# Interface mutations in a helical minibinder against LrpC

The chosen site on the HTH-type transcriptional regulator LrpC posed a mixed chemical problem. Nonpolar side chains lay among acidic and basic ones, beside a loop with exposed backbone, so a binder had to cover hydrophobic surface while accommodating groups that would otherwise bond to water. All structures and outcomes were computed, and none was checked by experiment.

Target sequence: MDVTDYRIIEILQKDGRISMKDLGKIVGLTSPAVSERVKRLEESGVIEGYKAIVNPDALGRVIKAFIHIALPSDKYELFLETARKDPRIVECHHITGDDCSLLKVIVKDMYELENVIDSIKSIGTTKTSVILSTPIQTKSIL

Starting 78-residue binder: MTKAERNALKDEYYRLRVRLNRVDRQIHRVDDQLDYRRLRGIDDGTTRALRRRLARLQRRQGRLDVAAMRVLRKLGYA

Structure prediction before any mutation:
């Protein structure tokens, strides 16, 4: 990857819907030339894809929390199936520690938060951290 | 604590959370405007006004955070 490829990646991380014409203007390439570079970055897996970023408040989901759960290893498959089916659980990470997983949940209110916690309490011991704010969301990894 | 008292705290937190989320979005928008100006070397009266607005929003967030933390402690989340 050269300097131009890094500039393309940085710009696309900020504006994934930028036109190839506008991107080419910024990096000093024709539209076909920059399109070919973007295609190569996609095909090589440097760019994994593009997704909409959704505001959960607009969907009525105003509460965010992390739930740490410690569970016996023989219950992990059951836990994972439960988490996959629950649309309120938006991330699940298997983390280091004593058989621990870290969930991110986005829910409509504190009643729903308790309901999520209750739905998994029989499988393991939970500790919940309610997110107060997110001063740094997603930023460029460059 | 009674069920009714606990439910009142849940409802109170919801109202605080809506306000906190609004302030957080306002802070991010001002941060984006200030970042744009910083990258371009712009430091004029509008930049100073944006910095003052950011400071006011951060103070409001701080007051709401104190209130929210009291409710979360009573609910067992802090």

The binder initially met the site mainly through its first helix, supported by its second helix and terminal loop. Each variant was compared with the parent sequence, meaning the best design up to that point, and mutations were carried forward only where stated. Residues of LrpC are always labelled as the target's; all others belong to the binder.

## p.Lys10Gln + p.Asp11Trp

The variant p.Lys10Gln + p.Asp11Trp was a poorer predicted binder than the starting sequence. In the first helix, Gln10 still lay against target Met110 and Tyr111 but lacked the lysine's salt bridge to target Glu114. Asp11 had hydrogen-bonded to target Tyr111, whereas Trp11 found no lasting partner. Either polar loss could have contributed to the decline.

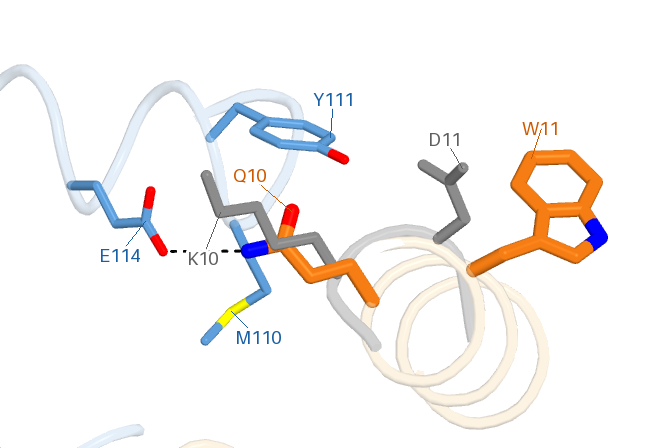
The mutations p.Lys10Gln + p.Asp11Trp are shown with old side chains in gray, new ones in orange, and target Met110, Tyr111 and Glu114 in blue. Throughout, dashed lines are the polar contacts of just the one model drawn; a bond that most other predictions lack is treated as absent in the text.

## p.Arg17Asn + p.His28Trp

Combining p.Arg17Asn + p.His28Trp gave a far better predicted binder, which became the parent sequence. Midway along the first helix, Arg17 had touched target Val62, Ile63 and Leu132 and bonded to the backbone of target Ile131 and Leu132. The shorter Asn17 touched only target Ile63, but its neighbors gained nonpolar contacts: Tyr13 and Leu20 with target Leu132, and Val18 with target Val62. Trp28 preserved the histidine's hydrogen bond to the backbone of target Thr134 and its contact with target Gln137, while its packing shifted from target Pro135 to Thr134. Removing the bulky arginine may have let the helix settle more closely, although the two mutations were not separated.

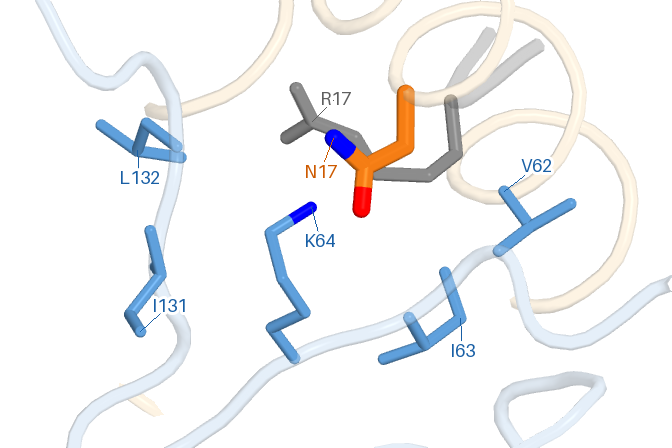
The mutation p.Arg17Asn is shown with target Val62, Ile63, Ile131 and Leu132.

## p.Tyr13Leu + p.Asn17Gln

Predicted binding was essentially unchanged by p.Tyr13Leu + p.Asn17Gln. The ring of Tyr13, in the first helix, had spanned target Ile63, Met110, Val130 and Leu132, of which leucine reached only Met110. Gln17, a methylene longer than asparagine, added contact with target Val62 and a hydrogen bond to the backbone of target Leu132. A gain at one position may have offset a loss at the other.

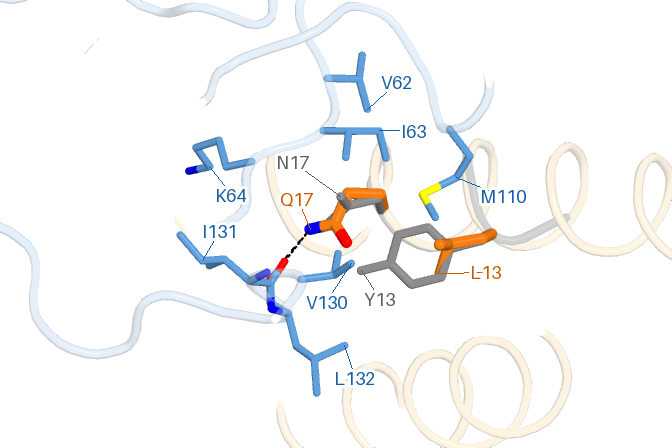
The mutations p.Tyr13Leu + p.Asn17Gln are shown with target Val62, Ile63, Met110, Val130 and Leu132.

## p.Tyr14Ile + p.Gln61Ala

With p.Tyr14Ile + p.Gln61Ala, the design became a far poorer predicted binder. Ile14 stayed against target Asp109 but exchanged target Val62 for Ile63, and nearby Asn7 and Asp11 lost their hydrogen bonds to target Tyr111. In the second helix, Gln61 had rested on target Ser133 and Pro135, whereas alanine only grazed the serine. The smaller side chains plausibly weakened support from both helices, in unknown proportions.

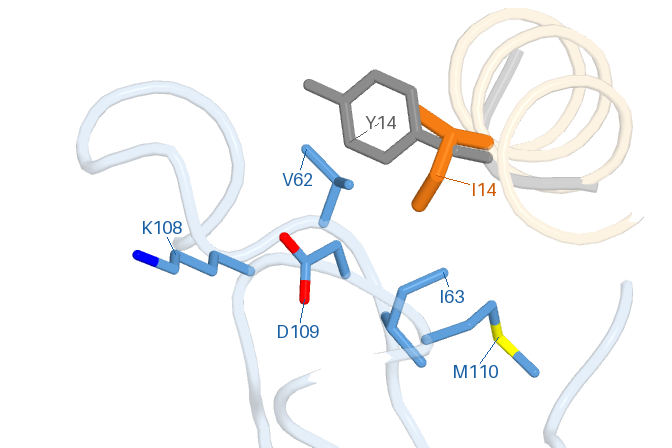
The mutation p.Tyr14Ile is shown with target Val62, Ile63 and Asp109.

## p.Asn17Arg + p.Asp65Glu

A far poorer predicted binder resulted from p.Asn17Arg + p.Asp65Glu. Arginine recovered its hydrogen bonds to the backbone of target Ile131 and Leu132, yet Tyr13, Tyr14 and Val18 lost contact with target Leu132, Asp109 and Val62, respectively. In the second helix, Glu65 touched target Leu132 and bonded to target Ser133, but lacked the aspartate's bond to that serine's backbone. The pattern suggested that arginine bonded at the expense of neighboring packing, though Glu65 may have shared responsibility.

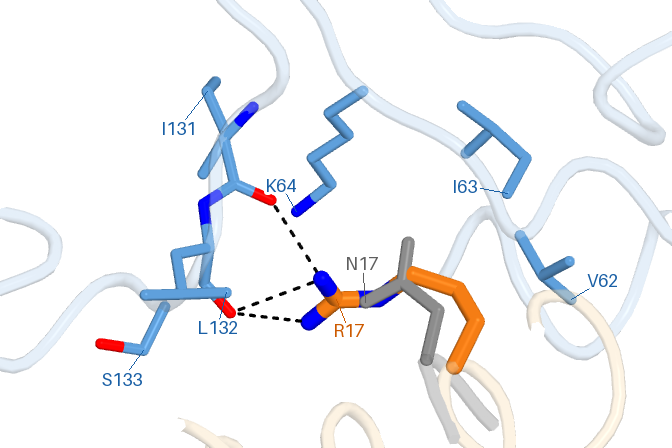
The mutation p.Asn17Arg is shown with target Val62, Ile63, Ile131 and Leu132.

## p.Asn17Gln + p.Trp28His

The pair p.Asn17Gln + p.Trp28His produced a predicted binder comparable to the parent sequence. Gln17 again reached target Val62 and the backbone of target Leu132. His28 held the backbone hydrogen bond to target Thr134 while its packing returned to target Pro135, and Tyr13 lost contact with target Leu132. A useful glutamine may have compensated for the smaller ring, or both mutations may have mattered little.

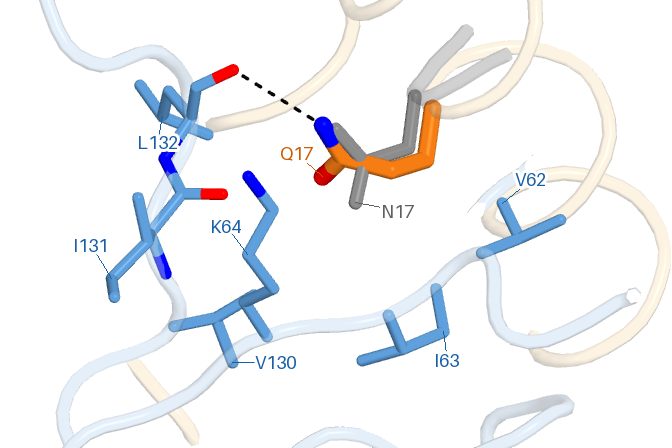
The mutation p.Asn17Gln is shown with target Val62, Ile63 and Leu132.

## p.Trp28His + p.Arg38Gln

Introducing p.Trp28His + p.Arg38Gln yielded a poorer predicted binder. His28 made the same contacts as in the preceding variant. Farther along the first helix, neutral Gln38 gave up the arginine's salt bridge to target Glu10 and formed nothing persistent in its place. The decline could have reflected that lost charge pair, the smaller ring without Gln17 to compensate, or both.

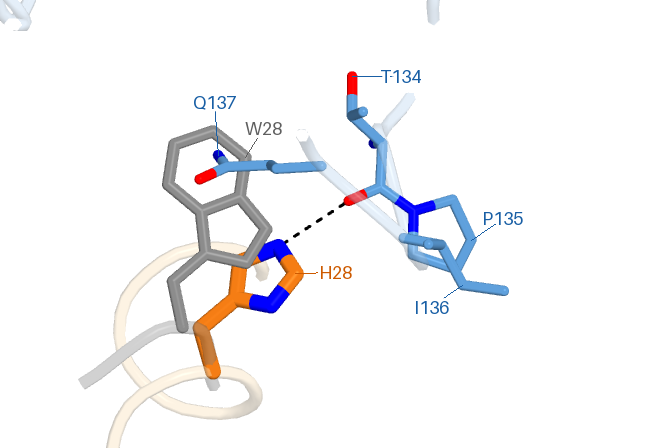
The mutation p.Trp28His is shown with target Thr134, Pro135 and Gln137.

## p.Tyr13Phe + p.Asn17Gln

The variant p.Tyr13Phe + p.Asn17Gln was a better predicted binder, and both mutations joined Trp28 in the parent sequence. Unlike leucine, phenylalanine preserved the contacts with target Ile63, Met110, Val130 and Leu132, while shedding a hydroxyl that this nonpolar patch may not have suited. Gln17 once more touched target Val62 and bonded to the backbone of target Leu132. Because the earlier Leu13 variant also carried Gln17, the comparison favored phenylalanine over leucine, although it did not isolate an advantage over tyrosine.

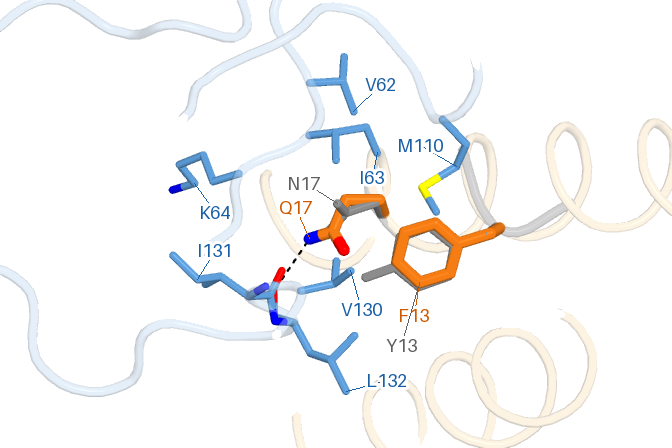
The mutations p.Tyr13Phe + p.Asn17Gln are shown with target Val62, Ile63, Met110, Val130 and Leu132.

## p.Val18Tyr

On its own, p.Val18Tyr made no appreciable difference to predicted binding. The tyrosine maintained this first-helix position's contact with target Val62 and extended to target Asp57. Laying a ring beside a carboxylate apparently added little to what valine already supplied.

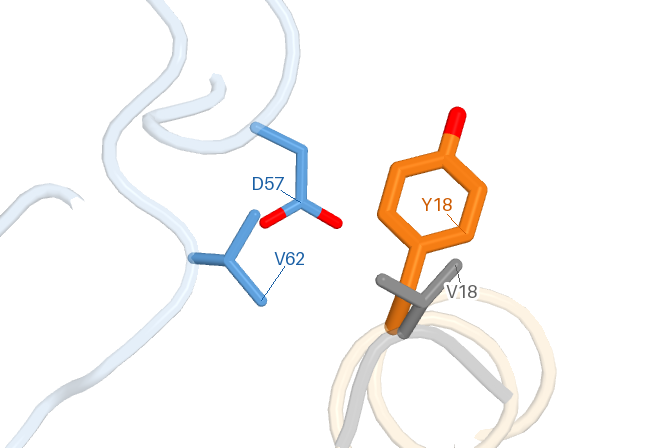
The mutation p.Val18Tyr is shown with target Asp57 and Val62.

## p.Asp24Pro

The single mutation p.Asp24Pro gave a far poorer predicted binder. Asp24 had lain against target Ser133 and Thr134 and hydrogen-bonded to the threonine's backbone. Proline scarcely reached either residue, and Asp65 also lost its bond to target Ser133. Lacking a backbone amide hydrogen, proline may additionally have distorted the first helix.

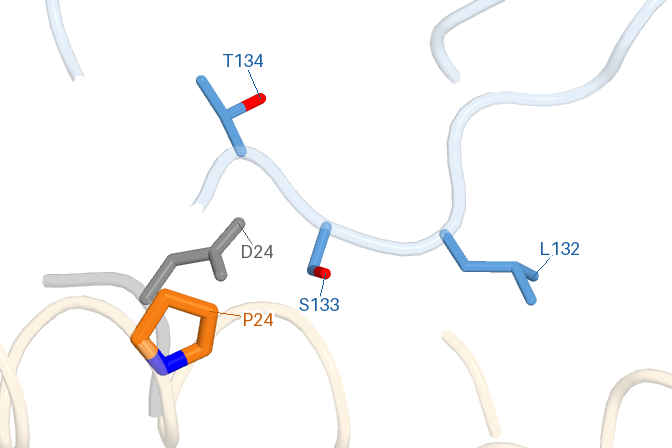
The mutation p.Asp24Pro is shown with target Leu132, Ser133 and Thr134.

## p.Asp24Ile + p.Tyr77Leu

Together, p.Asp24Ile + p.Tyr77Leu made the design a poorer predicted binder. Ile24 remained against target Ser133 and Thr134, but its hydrocarbon side chain could not bond to the target backbone. In the terminal loop, Tyr77 had covered target Met110, Leu113, Thr128 and Val130, whereas leucine only brushed target Met110 and Thr128. The salt bridge from Arg38 to target Glu10 also disappeared, leaving several plausible causes.

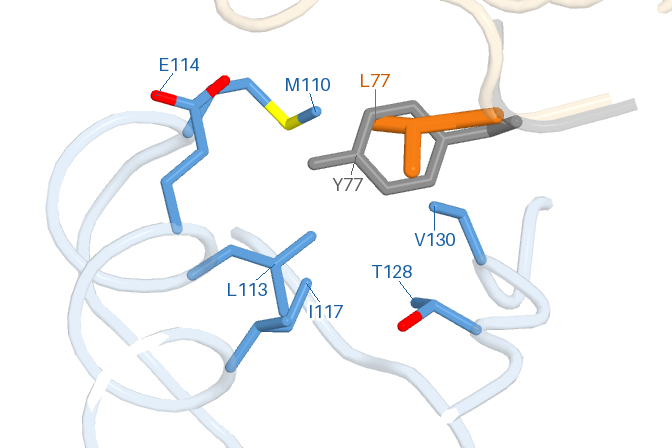
The mutation p.Tyr77Leu is shown with target Met110, Leu113, Thr128 and Val130.

## p.Asp35Glu + p.Asp65Pro

Predicted binding stayed about level with p.Asp35Glu + p.Asp65Pro. In the first helix, Glu35 still touched target Lys14 but lost the salt bridge to it and approached the like-charged target Glu10. Pro65 gave up hydrogen bonding to target Ser133 and only skimmed target Leu132. Although Leu39 gained contact with target Glu10, the contacts did not readily explain why these losses were tolerated.

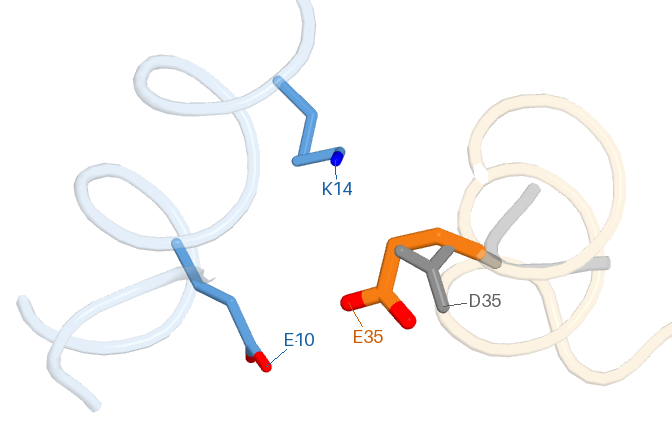
The mutation p.Asp35Glu is shown with target Glu10 and Lys14.

## p.Arg6Lys + p.Arg25Met

The variant p.Arg6Lys + p.Arg25Met was neither a better nor a poorer predicted binder. Near the start of the first helix, Lys6 conserved the positive charge and the salt bridge to target Glu114. Met25 lay against target Asn55 without the arginine's hydrogen bond, which suggested that this bond was dispensable.

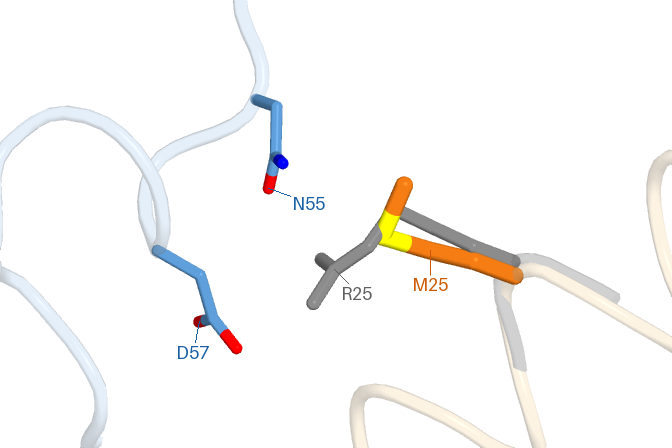
The mutation p.Arg25Met is shown with target Asn55 and Asp57.

## p.Asn21Ser + p.Arg25His

Pairing p.Asn21Ser + p.Arg25His led to a poorer predicted binder. From the first helix, Asn21 had fitted against target Asp57 and hydrogen-bonded both to it and to the backbone of target Val62. The shorter serine retained only the bond to target Asp57. His25 touched target Asn55 without bonding, much as the tolerated methionine had, so position 21 seemed the likelier cause, although it was not varied alone.

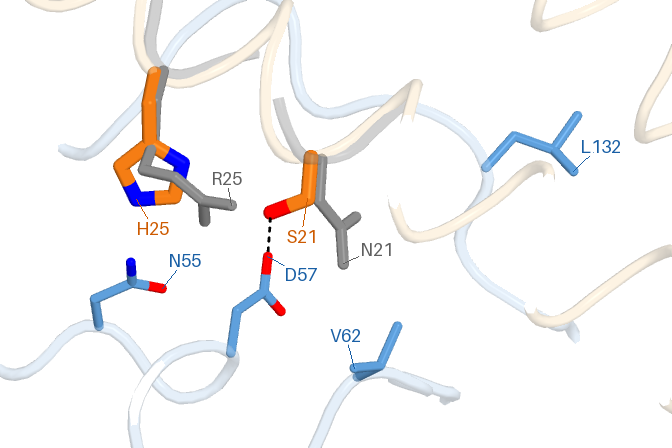
The mutations p.Asn21Ser + p.Arg25His are shown with target Asn55, Asp57 and Val62.

## p.Met69Asn

After p.Met69Asn, predicted binding was much as before. Both side chains reached from the second helix to target Leu132. Since a smaller, polar residue served about equally well, this contact seemed not to depend on methionine's hydrophobicity.

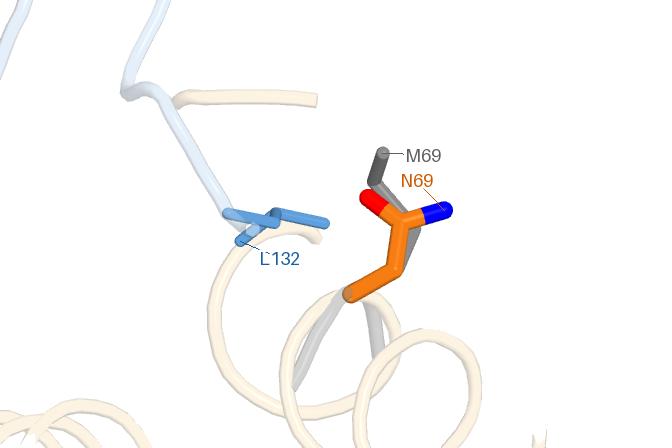
The mutation p.Met69Asn is shown with target Leu132.

## p.Ala68Gly

The mutation p.Ala68Gly produced a better predicted binder and was retained in the parent sequence. Alanine and glycine each made only marginal contact with target Leu132, so the contacts did not explain the gain. Glycine usually destabilizes helices, but removing the methyl group might have allowed a subtle adjustment of the second helix.

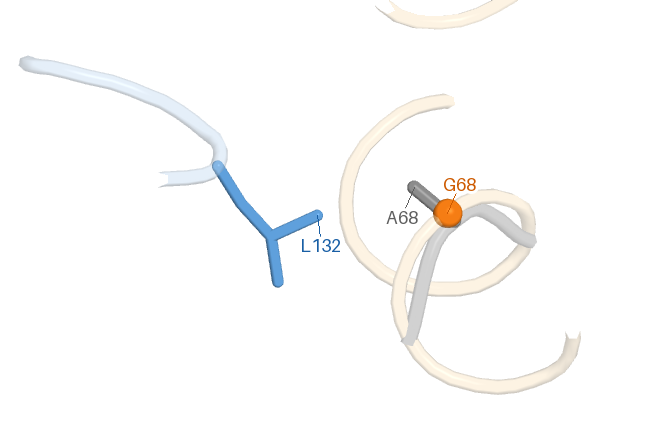
The mutation p.Ala68Gly is shown with target Leu132.

## p.Asn7Asp

With p.Asn7Asp, the design was a predicted binder on a par with the new parent sequence. Early in the first helix, the similarly shaped aspartate stayed against target Tyr111, although the backbone hydrogen bond to that residue was lost. That bond apparently contributed little.

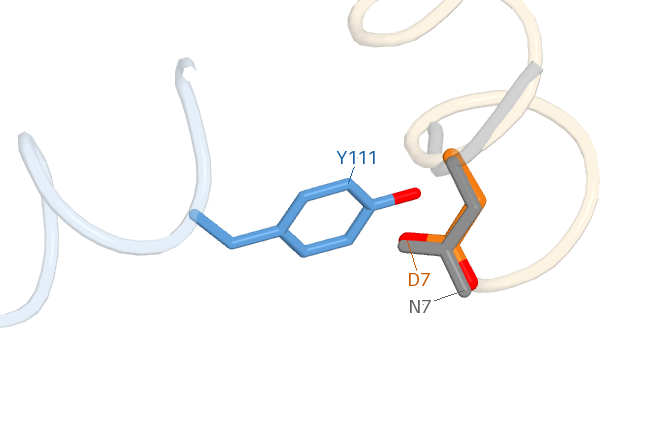
The mutation p.Asn7Asp is shown with target Tyr111.

## p.Leu39Tyr + p.Tyr77Asn

The combination p.Leu39Tyr + p.Tyr77Asn was a poorer predicted binder. Late in the first helix, Tyr39 traded the leucine's contact with target Glu10 for a hydrogen bond to target Arg7, while Asp35 and Arg38 lost their salt bridges to target Lys14 and Glu10. Small, polar Asn77 hardly reached target Met110 and Thr128 and left target Leu113 and Val130 untouched. As with Leu77, the result was consistent with a need for a large ring, but the accompanying mutation prevented firm attribution.

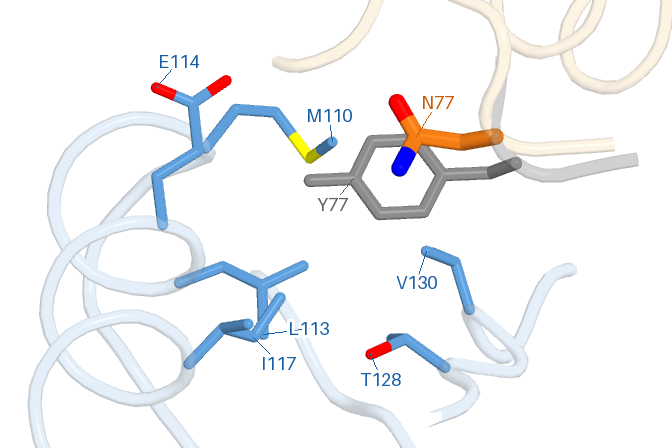
The mutation p.Tyr77Asn is shown with target Met110, Leu113, Thr128 and Val130.

## p.Tyr13Phe + p.Arg17Gln + p.His28Trp + p.Ala68Gly

The best design overall carried p.Tyr13Phe + p.Arg17Gln + p.His28Trp + p.Ala68Gly. It was a far better predicted binder than the starting sequence, and its interface was modelled with confidence.

Final sequence: MTKAERNALKDEFYRLQVRLNRVDRQIWRVDDQLDYRRLRGIDDGTTRALRRRLARLQRRQGRLDVAGMRVLRKLGYA

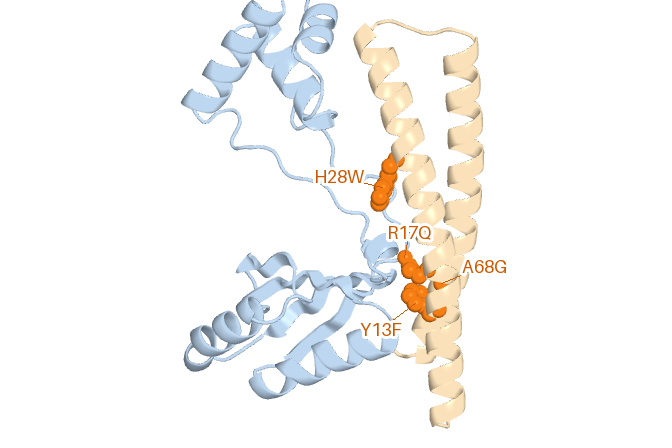
The whole final complex is shown with the target in pale blue, the binder in pale orange, and side chains that differ from the start as orange spheres.

## What the predictions favored at this site

The predictions favored aromatic coverage of the target's nonpolar surface. Phe13 spanned target Ile63, Met110, Val130 and Leu132, Tyr14 met target Val62, Tyr77 extended to target Leu113, and Trp28 lay along target Thr134 and Gln137. Most evidence for these rings came from paired mutations.

Between the rings, the preferred designs had polar side chains of a length suited to the exposed target backbone: Gln17 for target Ile131 and Leu132, Asn21 for target Val62, and Asp24 for target Thr134. They also retained Gln61 against the target loop and placed positive charges at positions 6 and 10 near target Glu114, and at position 38 near target Glu10. Glycine was preferred to alanine at position 68 for unclear reasons, whereas positions 7, 18 and 69 tolerated the replacements tried.

The predictions argued most directly against proline at position 24. With less certainty, they also disfavored arginine at position 17, smaller side chains at positions 13, 14, 21, 61 and 77, and loss of charge at positions 10 and 38.